Client: The target is ADP-ribose pyrophosphatase from Lactobacillaceae: MEFEEKVKKVEHVFDGKIIDLDIETVELPNGKEAKREIIRHQGAVAIIAITDENKMVFIKQWRAPLGQVTLEVPAGKIEPGEDPNVTAVRELNEETRFEADKLEFINTFYTSPGFADEKMYMYHAVNLKPVKDELPQDSDEFLELVELSLPEVEQAIAEGLICDSKTLIAVMYWKLMQ

The starting minibinder is: GPPPSPAALREVERLERLAEEAKELEKEKREAWQAAKRSGGVSREEKERLKREWKRARSGFAVAYQRWLTAEYELEQ

Backbone model:
């Protein structure tokens, strides 16, 4: 393969609950060796959820790597062996208390391919409506549900409260759906 | 659109039954966990195991229910 860097050795540096860190020694196309620092990640889903009052649903939460609160679209990690469409259904129900006529796959993207293999699967919850039968929530969750109109979303972006890639992409899809 | 096939109608009925079964399982696991929370004789480890079982059943119901809803929606298209 013309651009391929053949893996010669893998050193497993850290096996965490969220990420694994590897260092690969690779052979470049010119025959020289290099090292690549790589974060392994299971991937996640993100959900575009728009109410019948034309407001997008967000989760307000603390993001430790940023040291701040953000507003982000509902999202959740894919469990080992789980199909992303299953992940999308359970995360919609678990985080938002909404249901939909269906979850429609939109696209995928990699969040930081220069050092991580995290893949996002984006879904649109078609014809969002409140759940008919609410299930009990876990009382020790620290997430807050926020619904914003498009002008309110644009203000939140300007203030830096909406600042992550999956959420900005979701907003761009929403603008194109108008 | 064209009328639903007999196979599509049977599939919607099958998904409805699975959602009902999943709802009953969620209720069973939820009640077991709630009873354990009220009891002074149940260990922390057992309470956490029951909570994990309940959360798994809650997710299973959410998935089964959504599959049923989507099948009904598509039947109407």
């Amino acid at each position: 393969m013309e651009f391929e860097e053949k893996v010669k050795k893998v050193e497993h540096v850290f096996d965490g609950k969220i990420i694994d860190l590897d260092i690969e020694t690779v052979e470049l196309p010119n025959g020289k060796e290099a090292k690549r620092e790589i974060i392994r990640h299971q991937g996640a889903v993100a959900i575009i959820a728009i109410t019948d009052e034309n407001k997008m649903v967000f989760i307000k939460q603390w993001r430790a790597p940023l040291g701040q609160v953000t507003l982000e679209v509902p999202a959740g990690k894919i469990e080992p062996g789980e199909d992303p469409n299953v992940t999308a259904v359970r995360e919609l129900n678990e985080e938002t208390r909404f249901e939909a006529d269906k979850l429609e796959f939109i696209n995928t993207f990699y969040t930081s391919p220069g050092f991580a293999d995290e893949k996002m699967y984006m879904y649109h919850a078609v014809n969002l409506k409140p759940v008919k039968d609410e299930l009990p929530q876990d009382s020790d969750e620290f997430l807050e549900l926020v619904e914003l109109s498009l002008p309110e979303v644009e203000q939140a972006i300007a203030e830096g409260l909406i600042c992550d890639s999956k959420t900005l992409i979701a907003v761009m899809y929403w603008k194109l759906m108008q | 659109g064209p009328p639903p096939s007999p196979a599509a109608l049977r599939e919607v009925e099958r998904l409805e039954r699975l959602a009902e079964e999943a709802k009953e399982l969620e209720k069973e696991k939820r009640e077991a966990w709630q009873a354990a929370k009220r009891s002074g004789g149940v260990s922390r480890e057992e309470k956490e195991r029951l909570k994990r079982e309940w959360k798994r059943a809650r997710s299973g119901f959410a998935v089964a229910y959504q599959r049923w809803l989507t099948a009904e929606y598509e039947l109407e298209q």

Consultant: All structures and binding outcomes here are computed by a model, not measured.

Client: What happens with Ala62Ser and Gln66Arg in the binder's second helix?

Consultant: Computed binding goes down sharply, and the model cannot place this candidate reliably. In the template, Ala62 rests against target Asn93, while Gln66 touches target Val89 and hydrogen-bonds to the backbone of Ala100 and Asp101. Arginine may be too long to keep those bonds, though serine could also contribute.

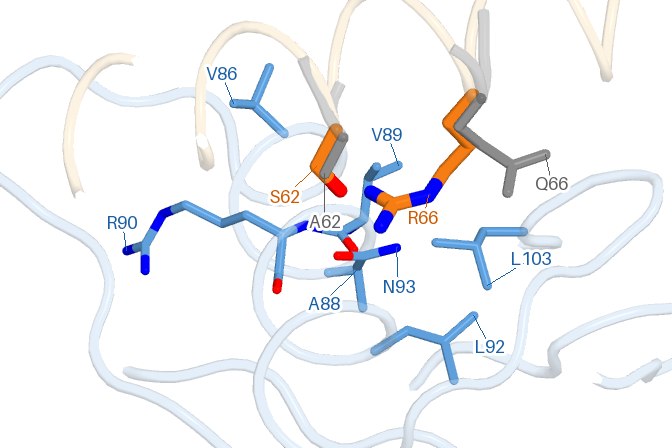
Gln66Arg and Ala62Ser overlaid on the template's pose near target Val89 and Asn93, with old side chains gray, new ones orange and target residues blue. Throughout, dashed lines are the polar contacts of just the one model drawn; the discussion ignores those that don't recur across predictions.

Client: And Lys23Arg in the first helix, with Trp54Phe in the second?

Consultant: The pair is predicted to be neutral, so the template stays. Arginine keeps lysine's salt bridge to target Asp133, and phenylalanine lies against target Pro136 as tryptophan does. Preserving the charge and an aromatic face seems sufficient.

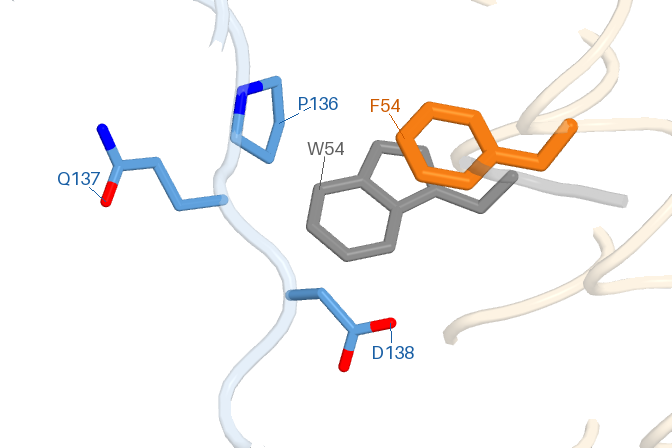
Trp54Phe beside target Pro136, Gln137 and Asp138.

Client: How about Ser59Asn and Gln66Ile, both in the second helix?

Consultant: This candidate ranks far worse, with no dependable binding geometry. The template's Ser59 touches target Arg90 and hydrogen-bonds to Glu94, which asparagine might disturb. Isoleucine's side chain cannot form Gln66's hydrogen bonds to the target backbone, a plausible cause.

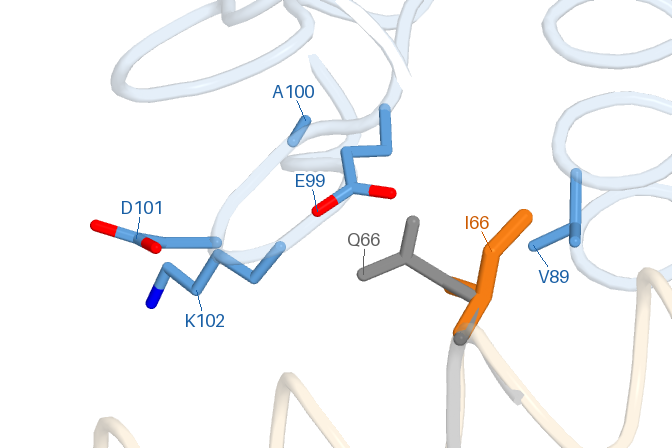
Gln66Ile overlaid on the template's pose near target Val89, Ala100 and Asp101.

Client: What about Gln66Arg with its neighbor Arg67Met?

Consultant: It is a much poorer predicted binder, and its placement is uncertain. Binder Arg67 only grazes target Val86, so suspicion falls on losing Gln66, the feature shared by the steep declines so far.

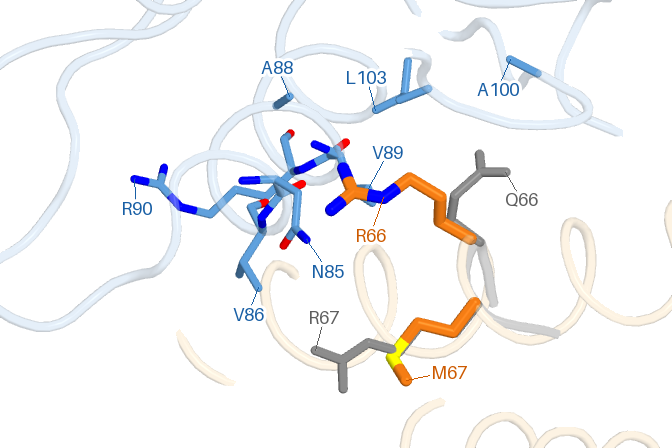
Gln66Arg and Arg67Met overlaid on the template's pose near target Val86, Val89 and Ala100.

Client: What do Arg30Tyr in the first helix and Tyr65Thr in the second do?

Consultant: Computed binding goes up greatly, and this becomes the template. Tyr30 takes over arginine's contact with target Pro136, and aromatic rings generally sit well against proline. Thr65 hardly reaches target Glu99, giving up tyrosine's hydrogen bond. Meanwhile, binder Lys55 and Arg58 gain salt bridges to target Glu79 and lose contacts with Asp138 and the Pro136 backbone, respectively. The binder may be seated more favorably, but neither mutation can be credited alone.

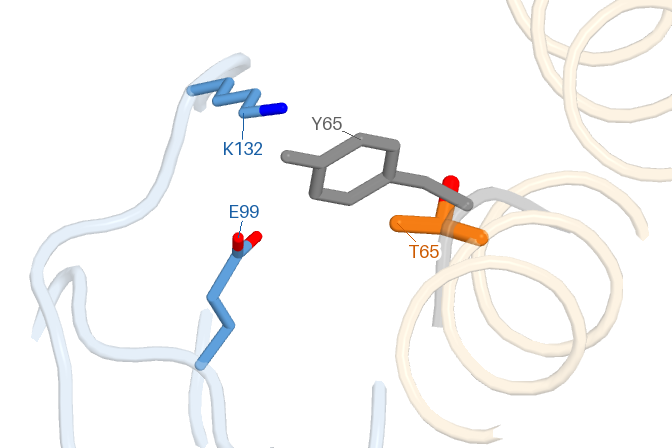
Tyr65Thr beside target Glu99 and Lys132.

Client: How do Glu26Leu, Ser59Lys and Phe61Trp fare, across both helices?

Consultant: They are inferior by the score. Leu26 keeps the contact with target Leu135, as does Trp61, which trades Asp133 for Asn93. Ser59 now hydrogen-bonds to target Glu82; lysine makes that a salt bridge but brings positive charge near target Arg90. Repulsion may hurt, as may the loss of the bridges to target Glu79 and of binder Trp54's contact with Pro136.

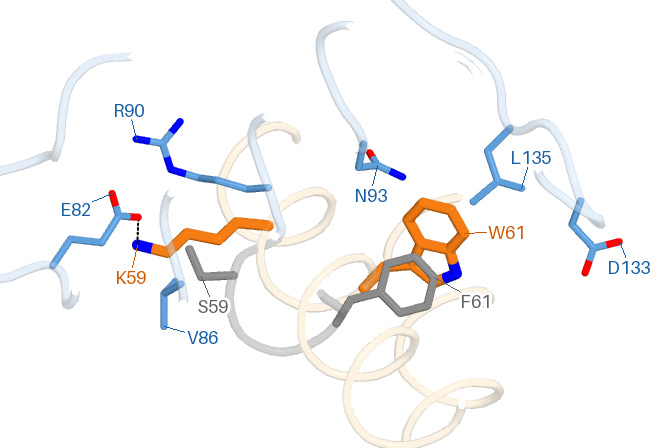
Ser59Lys and Phe61Trp near target Glu82, Arg90, Asn93 and Leu135.

Client: And Ser59Asp with Val63Ile, a helical turn apart?

Consultant: They are predicted to be strongly deleterious, leaving no trustworthy arrangement. Aspartate would put negative charge near Ser59's partner, target Glu82, while isoleucine adds bulk where Val63 meets target Val86. Either could be responsible.

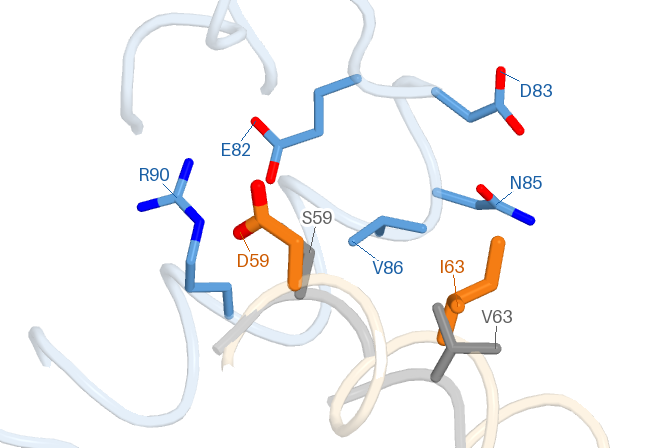
Ser59Asp and Val63Ile near target Glu82, Val86 and Arg90.

Client: What about Ala62Asp, Trp68Lys and Leu69Lys along the second helix?

Consultant: The candidate ranks much worse, and the model finds no convincing fit. In the template, Ala62 nestles against target Val89 and Arg90, Leu69 lies against Glu99, and Trp68 just brushes Lys132. Burying a charge at position 62 seems costly, though the lysines may share the blame.

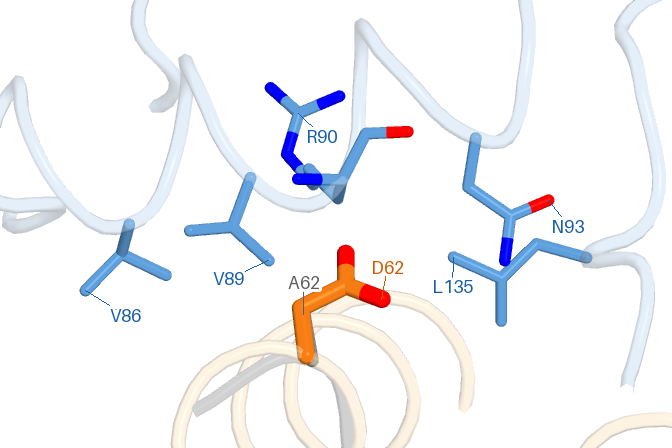
Ala62Asp overlaid on the template's pose near target Val89, Arg90 and Asn93.

Client: What if Ser59Asp comes with Glu48Arg, earlier in that helix?

Consultant: That gives a better predicted binder, which becomes the template. Position 48 makes no lasting target contact with either residue. Asp59 replaces serine's hydrogen bond with a salt bridge to target Arg90 and contact with Val86, despite the nearby negative Glu82. Binder Arg58 also gains a bridge to Glu82, perhaps offsetting repulsion. This points toward Val63Ile as the earlier problem, although Arg48 could be helping indirectly.

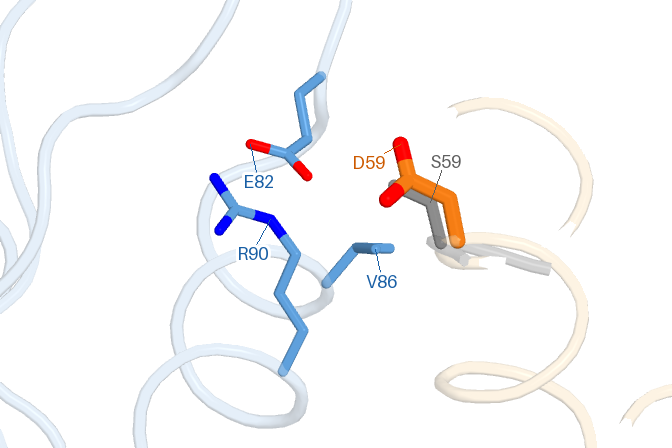
Ser59Asp among target Glu82, Val86 and Arg90.

Client: And Val12Ala and Ala19Ser in the first helix, plus Trp68Tyr in the second?

Consultant: These are predicted to be beneficial and join the template. Positions 12 and 19 have no persistent target contact before or after, and Tyr68 loses the contact tryptophan now makes with target Lys132. The contacts do not explain the gain.

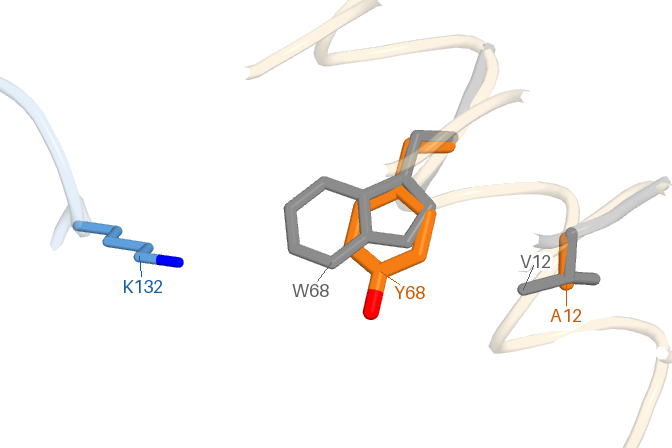
Trp68Tyr and Val12Ala, with target Lys132 drawn.

Client: How do the adjacent Arg58Asp and Asp59Ile fare?

Consultant: Computed binding goes down steeply, with no reliable docked structure. The template's Arg58 bridges to target Glu79 and lies against Leu135 and, despite their like charges, Arg90. Aspartate is shorter and would probably repel Glu79. Isoleucine also changes the side chain meeting target Val86, so the effects cannot be separated.

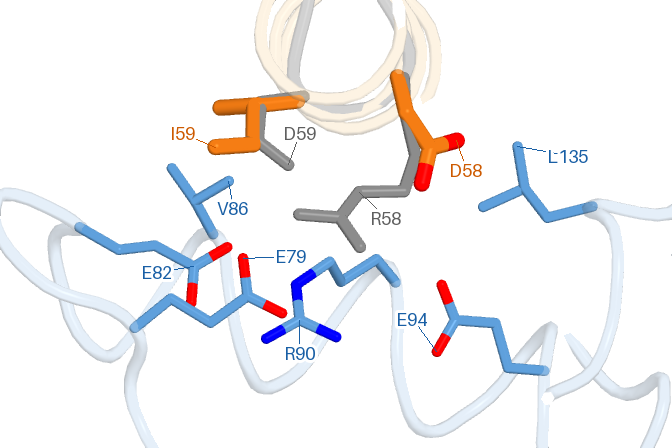
Arg58Asp and Asp59Ile overlaid on the template's pose near target Glu79, Val86 and Arg90.

Client: What about Tyr30Phe with Gln66Met?

Consultant: By the score, this candidate is far inferior. Phe30 still meets target Pro136. Met66 touches target Val89, Glu99 and Ala100 but lacks glutamine's hydrogen bonds to the backbone, suggesting that nonpolar contact cannot replace them. Binder Lys55 also loses target Glu79, and new salt bridges from Lys23 and Lys51 evidently do not compensate.

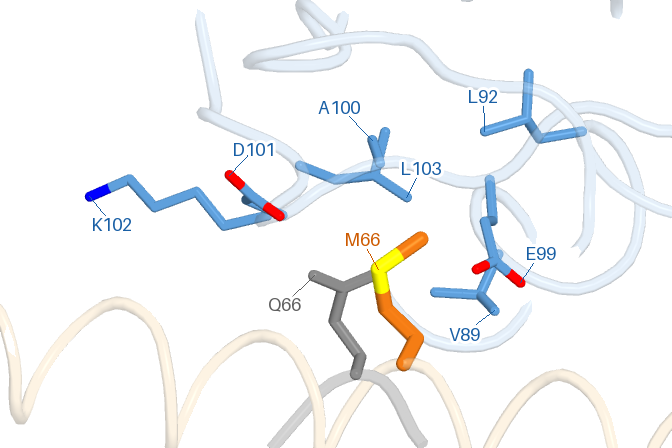
Gln66Met near target Val89, Glu99, Ala100 and Asp101.

Client: And Lys55Arg with Leu69Ala, both in the second helix?

Consultant: The pair ranks far worse, and its position on the target is unresolved. Arginine keeps the charge Lys55 offers target Glu79, though with a different shape. Alanine removes most of the side chain lying against target Glu99, perhaps the larger disruption.

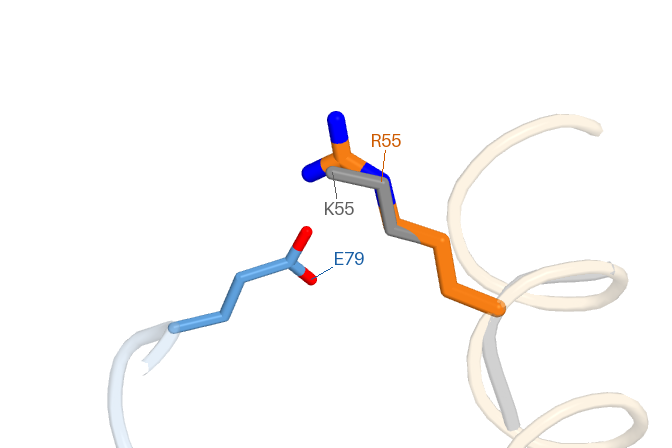
Lys55Arg overlaid on the template's pose beside target Glu79.

Client: What do Glu26Tyr and Lys55Phe do?

Consultant: They make a much poorer predicted binder. Tyr26 retains the contact with target Leu135 and adds a hydrogen bond to the Pro136 backbone. Phe55, however, has no stable partner, and both Lys55's and Arg58's bridges to target Glu79 disappear, along with binder Trp54's contact with Pro136. Those losses plausibly outweigh the new bond.

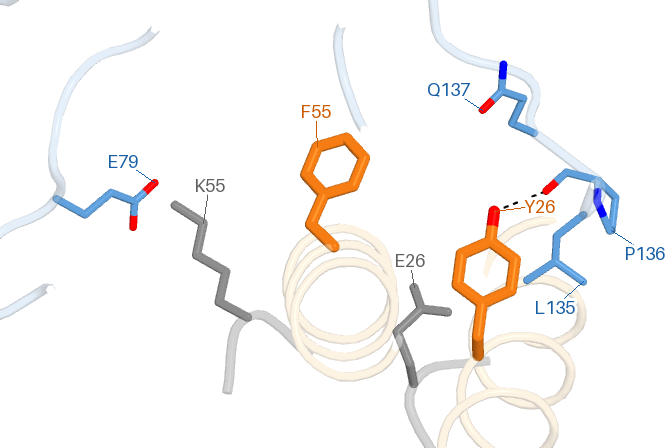
Glu26Tyr and Lys55Phe with target Glu79, Leu135 and Pro136.

Client: How about Arg58His and Phe61Ile in the second helix?

Consultant: The prediction is strongly deleterious, and the complex has no well-defined geometry. Histidine, shorter and mostly uncharged, is unlikely to keep Arg58's bridge to target Glu79. Isoleucine removes the ring that covers target Asp133 and Leu135. Both may weaken the fit around Leu135.

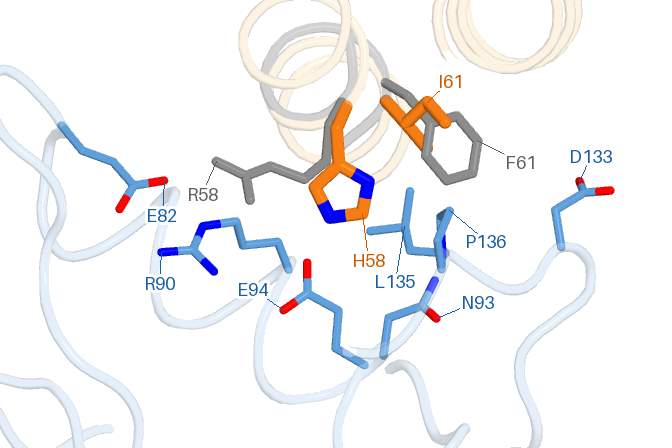
Arg58His and Phe61Ile overlaid on the template's pose near target Arg90, Asp133 and Leu135.

Client: Which design is best overall?

Consultant: The template carrying Val12Ala, Ala19Ser, Arg30Tyr, Glu48Arg, Ser59Asp, Tyr65Thr and Trp68Tyr ranks far better than the start, with a confidently predicted interface: GPPPSPAALREAERLERLSEEAKELEKEKYEAWQAAKRSGGVSREEKRRLKREWKRARDGFAVATQRYLTAEYELEQ

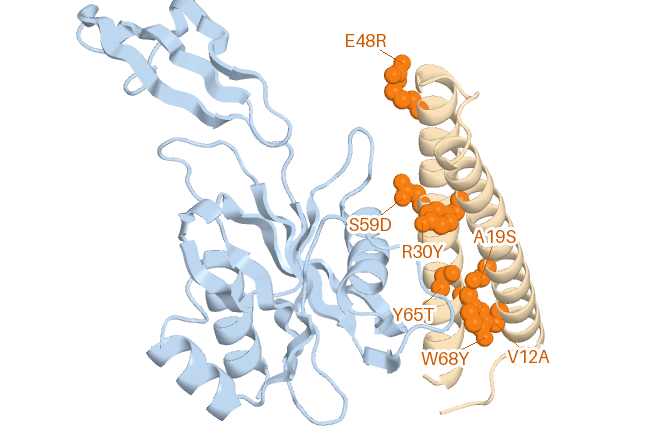
The final complex, with the target pale blue, the binder pale orange and side chains that differ from the start as orange spheres.

Client: What does this target want from a binder?

Consultant: The predictions favor glutamine at binder position 66, hydrogen-bonding to the backbone of target Ala100 and Asp101. Nearby, binder Leu69 meets Glu99, and Thr70 and Tyr73 meet Asp101. Compact Ala62 and Val63 suit the target's helical Val89 and Val86. Asp59 also fits against Val86, although its bridge to Arg90 does not persist in the final model.

Along the target's loops, they favor aromatics at binder positions 30 and 54 against Pro136, Phe61 and Glu26 against Leu135, a positive residue at 23 near Asp133, and Lys55 and Arg58 facing Glu79.

They argue against replacing Gln66, enlarging or charging position 62, enlarging 63, shrinking 69, or removing the positive charge at 55 or 58. Because mutations always come in combination, each preference remains an inference.